A phenylalanine, the first of a consecutive pair, lay on a strand near the end of the target, a bacterial peptidase M15A C-terminal domain-containing protein. A 74-residue minibinder was varied against this protein, each mutant being made from the best design so far, called the parent. All structures and effects on binding came from computation, not experiment.

Target sequence: MDDWEYFTDEELYCPCCDGGEMKAAFMVRLVELRKALDFPFPISSGFRCKQHNANIGGVKNSYHLLGRAVDITLTHDQAYQVVAKAKEFGFFGVGVSQKGQNRFVHLDNRTQSAVTFFSY

Starting binder: EEFEDEPENGIIFRFTFDENGEITALPEVTIYTADKEKFIQFLRPVLRDMFGASEEVIERIIAATKELFDEAEQ

Here is the predicted structure of the unmutated complex.
């Protein structure tokens, strides 16, 4: 449906049901951030249906269920750059995973006055 | 119903902003377990570049965070 620059439907859709929809307001800002930093943003998780979210141990009321979050596979240095710019681009939920083999940064555009920064 | 993505185990910071877009001096912090060293590595640039905090504020927050890490491990 929507054709987002830099991102494929396959990256953004739920692998369980081949469906889902990313919120336009979220994706506009993600594309802007991708342009600003000018390095690839491989998406490991975008929209998740409720069943898939539960199957992978996701938080019950995750922003991924709303199409308002992504997990991006990034090197350590790329993660710094993304985290530093997140608030400027409207991402008030920022999570980092720094251990193990699956390093990623989580971004969501939660509607809150506080920026929540967290580590897995 | 509220939405979130924070883990049950980990470190969570909540930074509140005033009318001028500036953070408060002492954010809310919830700590369980995490890679403390890696988290501190991310926290400094977050405070400096995302929030524009002064070096004095950054060092106070870092020190307080490290104390909370020590308490959380007991």
């Amino acid at each position: 449906m929507d054709d987002w620059e830099y991102f494929t439907d396959e990256e953004l859709y739920c692998p369980c049901c081949d469906g889902g929809e990313m919120k336009a307001a979220f994706m506009v800002r993600l594309v802007e951030l991708r342009k600003a930093l000018d390095f690839p943003f491989p998406i490991s998780s975008g929209f998740r249906c409720k069943q898939h979210n539960a199957n992978i141990g996701g938080v019950k009321n995750s922003y991924h269920l709303l199409g308002r979050a992504v997990d991006i596979t990034l090197t350590h240095d790329q993660a710094y750059q993304v985290v530093a710019k997140a608030k400027e681009f409207g991402f008030f939920g920022v999570g980092v995973s720094q251990k193990g083999q699956n390093r990623f940064v989580h971004l969501d555009n939660r509607t809150q006055s506080a920026v929540t920064f967290f580590s897995y | 119903e509220e939405f979130e993505d924070e883990p049950e185990n980990g470190i969570i910071f909540r930074f509140t902003f005033d009318e001028n877009g500036e953070i408060t001096a002492l954010p809310e912090v919830t700590i369980y377990t995490a890679d403390k060293e890696k988290f501190i590595q991310f926290l400094r640039p977050v405070l400096r570049d995302m929030f524009g905090a002064s070096e004095e504020v950054i060092e106070r927050i870092i020190a307080a965070t490290k104390e909370l890490f020590d308490e959380a491990e007991q």

The first mutant, with F3Y in the binder's opening loop and F13V in its first strand, ranked about level with the starting design. Neither design could be placed reliably on the target, so no contact could be assigned to the added hydroxyl or the lost ring. The starting design remained the parent.

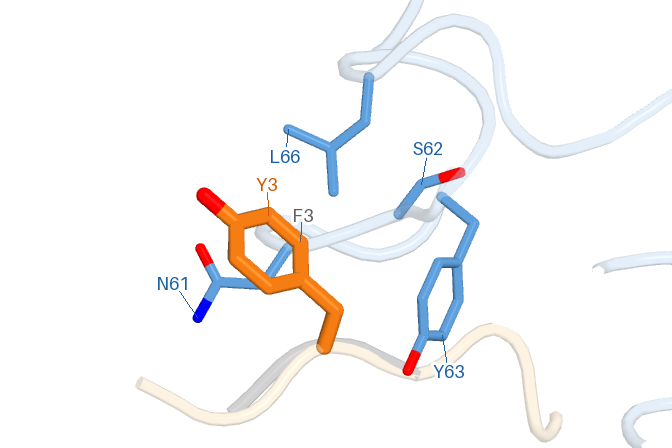
Binder F3Y near target N61, Y63 and L66, with the old side chain gray, the new one orange and target residues blue. In every panel, a dashed line is a polar contact in that particular model; some don't hold up in repeat predictions, and the text doesn't count them.

Combining E4Y in the loop with Q41N and F51G in the first helix also left predicted binding about the same. An acid became aromatic, an amide was shortened and a ring was removed, but the binder's position stayed uncertain. None of the mutations was kept.

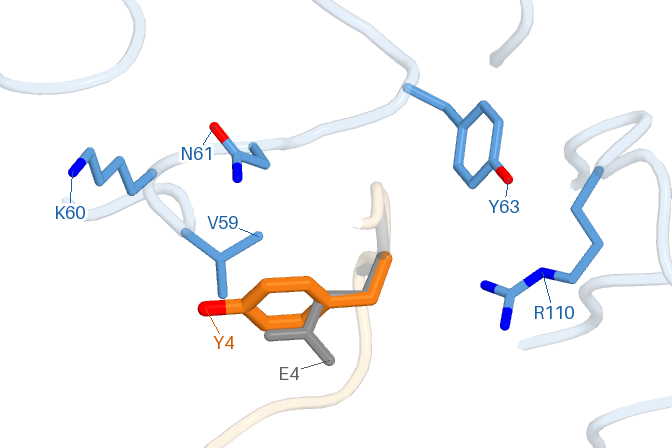
Binder E4Y near target V59, N61 and R110.

F17I, alone in the first strand, ranked worse and was dropped. It exchanged an aromatic ring for a smaller, branched side chain, but without a dependable complex, contacts could not explain the decline.

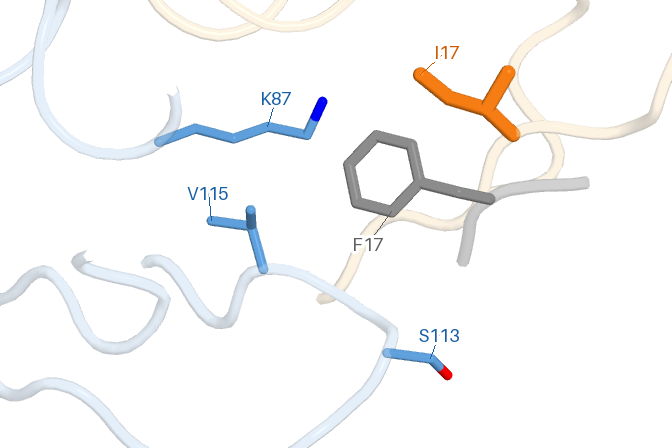
Binder F17I near target K87, S113 and V115.

When F3Y was paired with P45V, the predicted effect was positive, and this mutant became the parent. A defined interface appeared: binder Y3 lay against target N61, Y63 and L66, while V45 in the binder's first helix met target Y80 and A84. Replacing proline restores a backbone hydrogen-bond donor and may have steadied the helix. F3Y had brought no gain alongside F13V, but neither of the present mutations was tested alone.

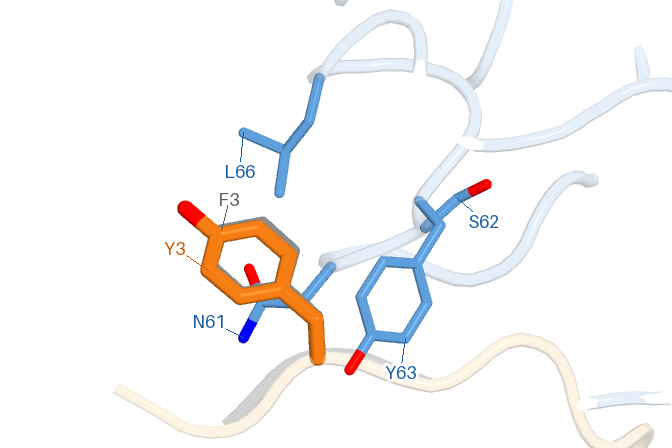
Binder F3Y beside target N61, S62, Y63 and L66.

The mutant with P27E in the second strand and F51P in the first helix was predicted to bind worse. Binder P27 had made no consistent contact, whereas F51 had rested on target K87 and V115. Proline removed that ring and may have distorted the helix. The complex became uncertain, and the parent stayed.

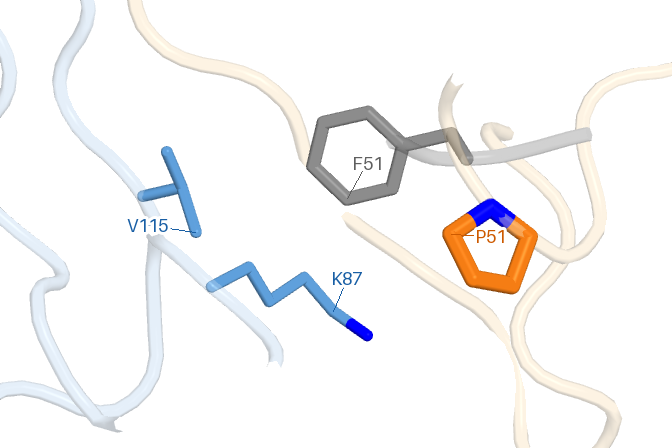
Binder F51P, overlaid on the parent's pose, near target K87 and V115.

E6P, F42L and D49R together ranked far worse and were discarded. In the parent, binder E6 formed a salt bridge with target R110 and touched target T116 and F118. Binder F42 nestled among target A79, Y80, V83, V96, Q98 and F117, and binder D49 met target A84. The mutant had no reliable placement, plausibly because it gave up a charge pair and a large hydrophobic ring at once.

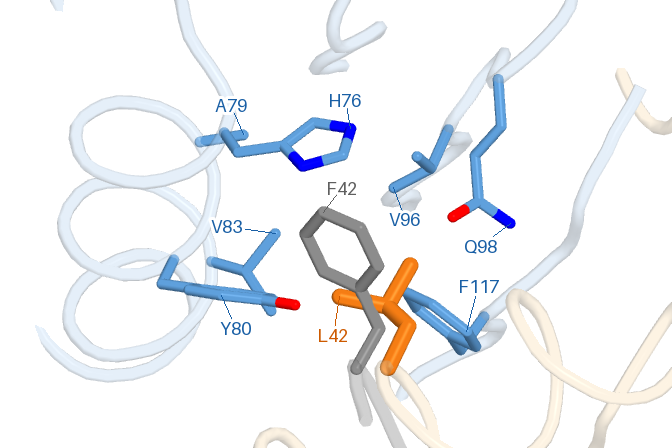
Binder F42L among target Y80, V83, V96 and F117.

The single loop mutation E4T was predicted to bind better and was carried forward. Threonine kept the backbone hydrogen bond to target N61 but lost glutamate's contact with target V59. Farther away, binder I11 and Y32 settled against target S119, with Y32 adding a hydrogen bond, while binder F17 left target K87, F92 and A114. The benefit may therefore have come from a shift in how the whole binder sat.

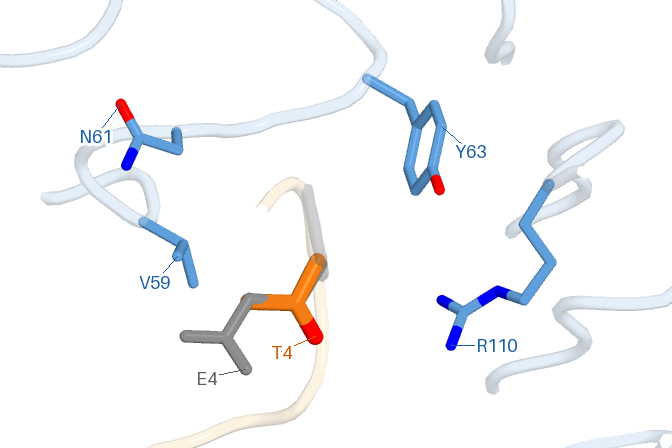
Binder E4T near target V59, N61 and Y63.

For Y3R, I11S and A34Y, the predicted effect was negative, and the parent was retained. Binder R3 kept tyrosine's packing partners and added hydrogen bonds to the backbone of target N61 and S62. However, binder S11 held target S119 only through the backbone, binder Y34 lost alanine's contact with target K99, and binder Y32 parted from target S119 and Y120. These losses apparently outweighed the new bonds.

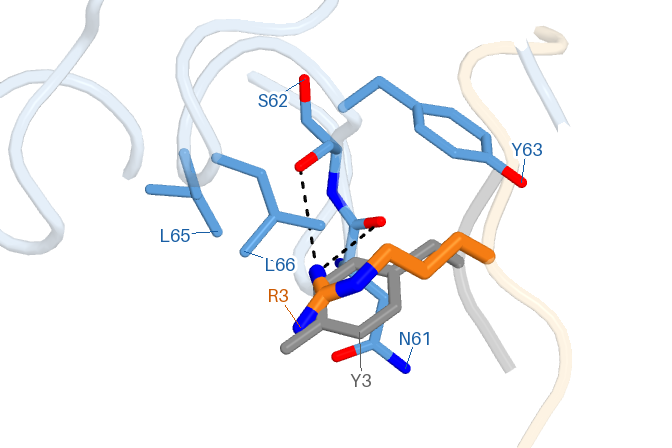
Binder Y3R beside target N61, S62, Y63 and L66.

A mutant bearing Y3F, E6K and D49T was predicted to bind far worse and was set aside. It could no longer be positioned with confidence. Lysine put a positive charge where glutamate had paired with target R110, a likely source of repulsion, although the missing tyrosine hydroxyl and the change opposite target A84 could also have contributed.

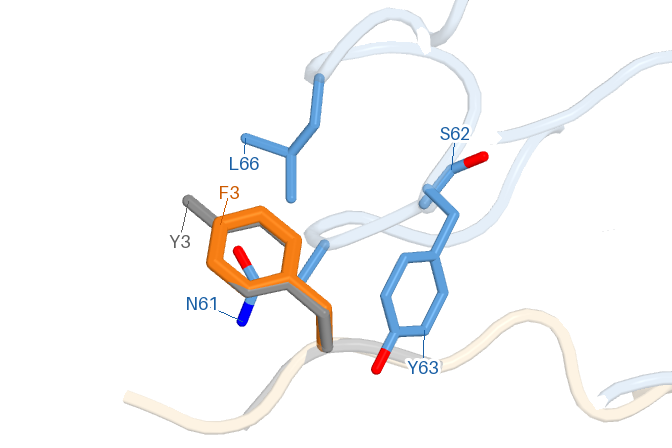
Binder Y3F beside target N61, Y63 and L66.

T33Q, V45I and F51I had a strongly negative predicted effect and were not kept. Binder Q33 lost threonine's hydrogen bond to target K99, and binder I51 only grazed target K87, where phenylalanine had covered both that residue and target V115. Binder I45 still met target Y80 and A84, but binder Y32 let go of target S119. The damage seemed to be spread across the interface.

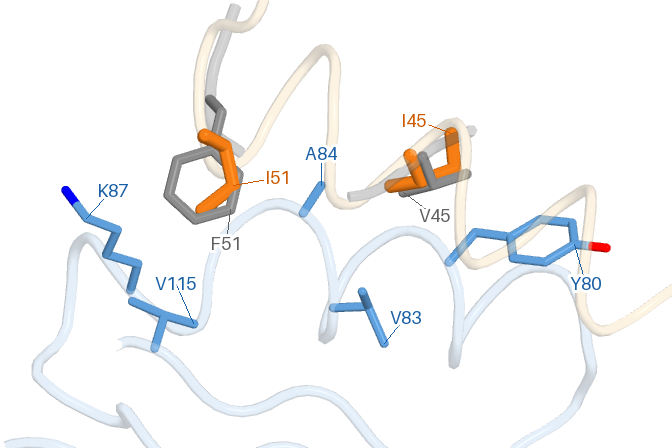
Binder V45I and F51I near target Y80, A84, K87 and V115.

With E6P and F39L, the design ranked far worse, leaving the parent in place. Proline could not preserve the salt bridge to target R110, and leucine replaced a ring in the binder's helix that had lain on target F117 and S119. No trustworthy complex emerged, as in the earlier mutants lacking an acid at binder position 6, though each carried other mutations too.

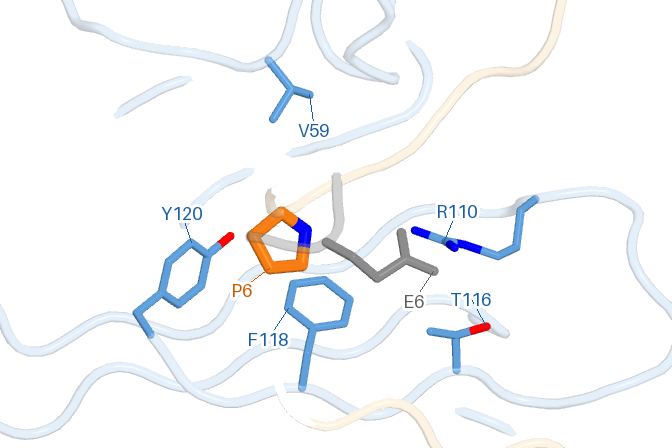
Binder E6P near target R110, T116 and F118.

The pair E6D and F42M was predicted to bind worse and was dropped. The shorter aspartate still reached target R110 but no longer lay against target T116 and F118. Methionine occupied much of phenylalanine's hydrophobic patch, missing target A79 and Q98, and binder I11 and Y32 lost their packing against target S119. Looser packing overall may have been the cost.

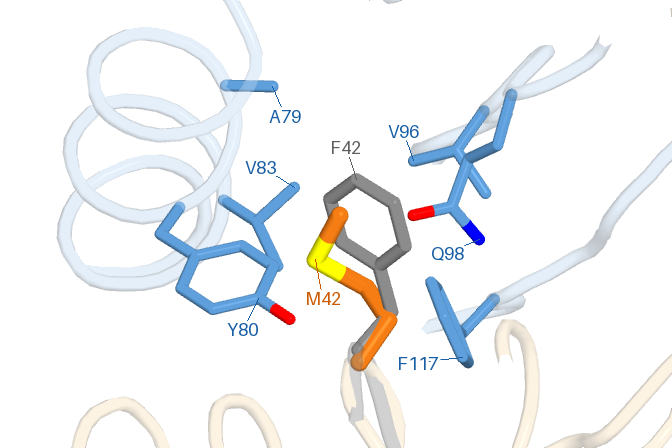
Binder F42M among target A79, Y80, V83, V96 and F117.

F42M combined with I11V and F51L ranked better, giving a new parent. Binder M42 now reached target A79 as well, binder V11 kept the backbone bond to target S119 without isoleucine's packing, and binder L51 preserved contact with target K87 and V115. Along the helix, binder K38, L43 and M50 gained contacts with target Q98, F117 and V83, respectively, although the bond from binder T33 to target K99 disappeared. The smaller side chains perhaps let the helix seat more closely, but no single mutation could be credited.

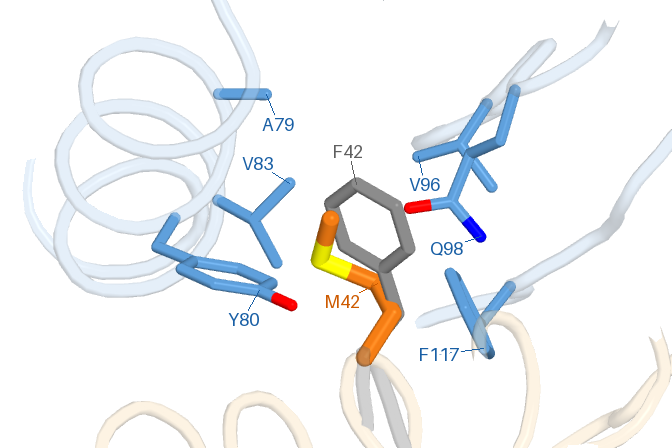
Binder F42M with target A79, V83, Q98 and F117.

The predicted effect of I23V with Q41R was positive, and both were adopted. Binder position 23, in the second strand, had no lasting contact before or after, and binder R41 merely brushed target Y80, to which glutamine had been hydrogen-bonded. These local contacts did not explain the gain. Elsewhere, binder R14 gained a hydrogen bond and packing with target T116, and binder D5 met target Y63, which may have helped.

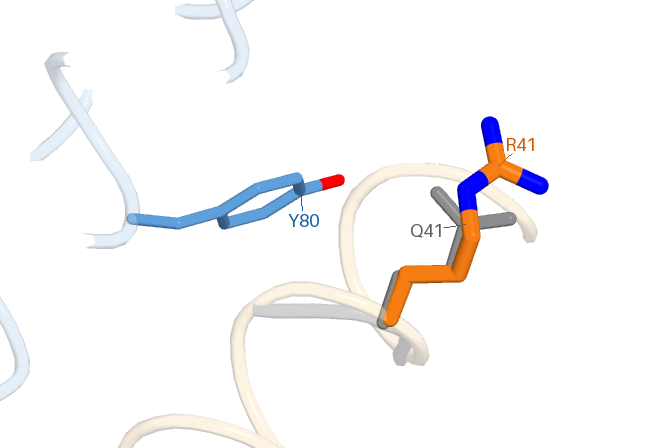
Binder Q41R beside target Y80.

E6D, F13V and K38E were together predicted to bind better and passed into the parent. Binder K38 had touched target H76 and made a backbone hydrogen bond with target Q98. Glutamate instead formed hydrogen bonds to target H76 and Y80 and lay against both, as well as target Q98. Binder D6 kept the salt bridge, and binder V13 kept its backbone bond to target F117, each with less packing. A carboxylate suits histidine and tyrosine donors, making K38E a plausible contributor, though it was never isolated.

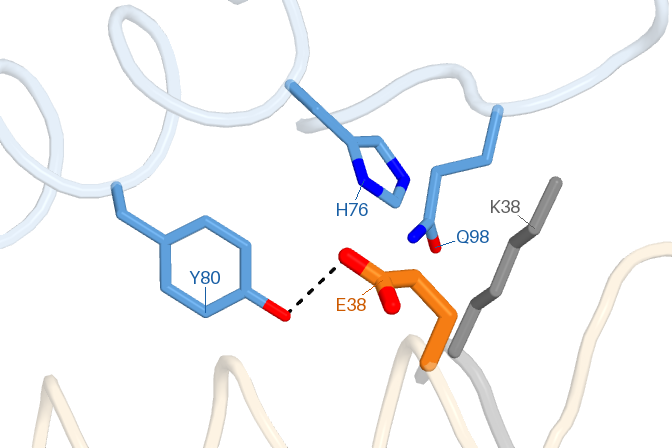
Binder K38E near target H76, Y80 and Q98.

I12V, in the first strand, made no appreciable difference to the ranking and was not adopted. Valine rested on target F118 just as isoleucine had, suggesting that the extra carbon mattered little. Binder R14 also moved away from the like charge of target R110, without evident benefit.

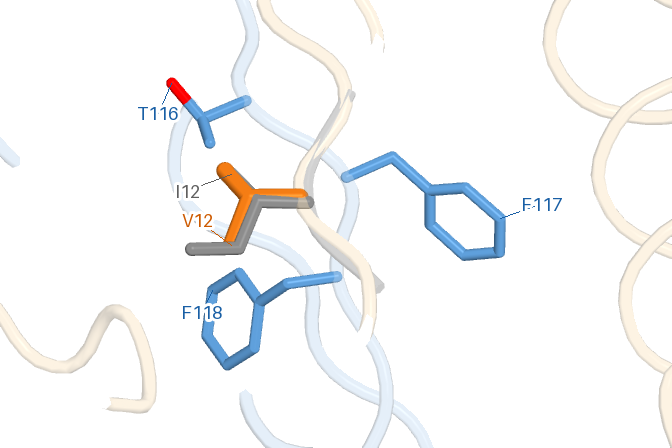
Binder I12V near target T116, F117 and F118.

The best design was thus the parent made by E6D, F13V and K38E, which also inherited F3Y, E4T, I11V, I23V, Q41R, F42M, P45V and F51L. It ranked far better than the start and had a confidently modelled interface.

Final binder: EEYTDDPENGVIVRFTFDENGEVTALPEVTIYTADKEEFIRMLRVVLRDMLGASEEVIERIIAATKELFDEAEQ

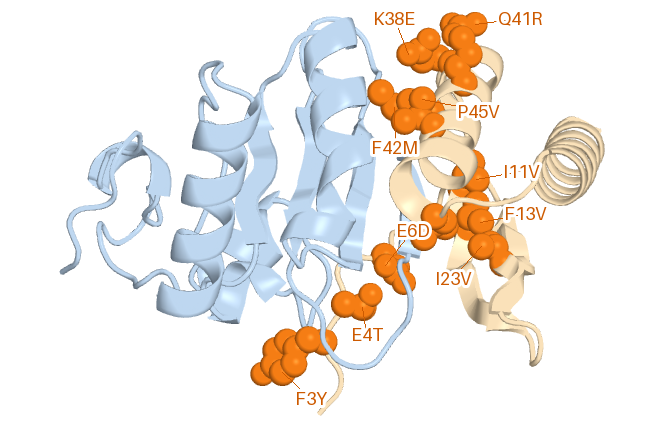
The final complex, with the target pale blue, the binder pale orange and side chains that differ from the start as orange spheres.

The predictions favored a binder that paired its strand backbone, at positions 11, 13 and 15, with target S119, F117 and V115. Valine sufficed at the first two of these positions. Target F117 was also covered by hydrophobic binder residues F15, F39, M42, L43 and V46, while binder Y32 hydrogen-bonded to target S119. In the binder's helix, the favored combination had glutamate at 38 for target H76 and Y80, methionine at 42 for the hydrophobic patch, valine at 45 for target Y80 and A84, and leucine at 51 for target K87. In its opening loop, the preference was for tyrosine at 3, threonine at 4 and an acid at 6 facing target R110.

The predictions disfavored mutants with proline or lysine at binder position 6, leucine at 39 or 42, or proline or isoleucine at 51, as well as those that pulled binder Y32 away from target S119. Because these mutations always came in groups, they counted against the combinations more firmly than against any one residue.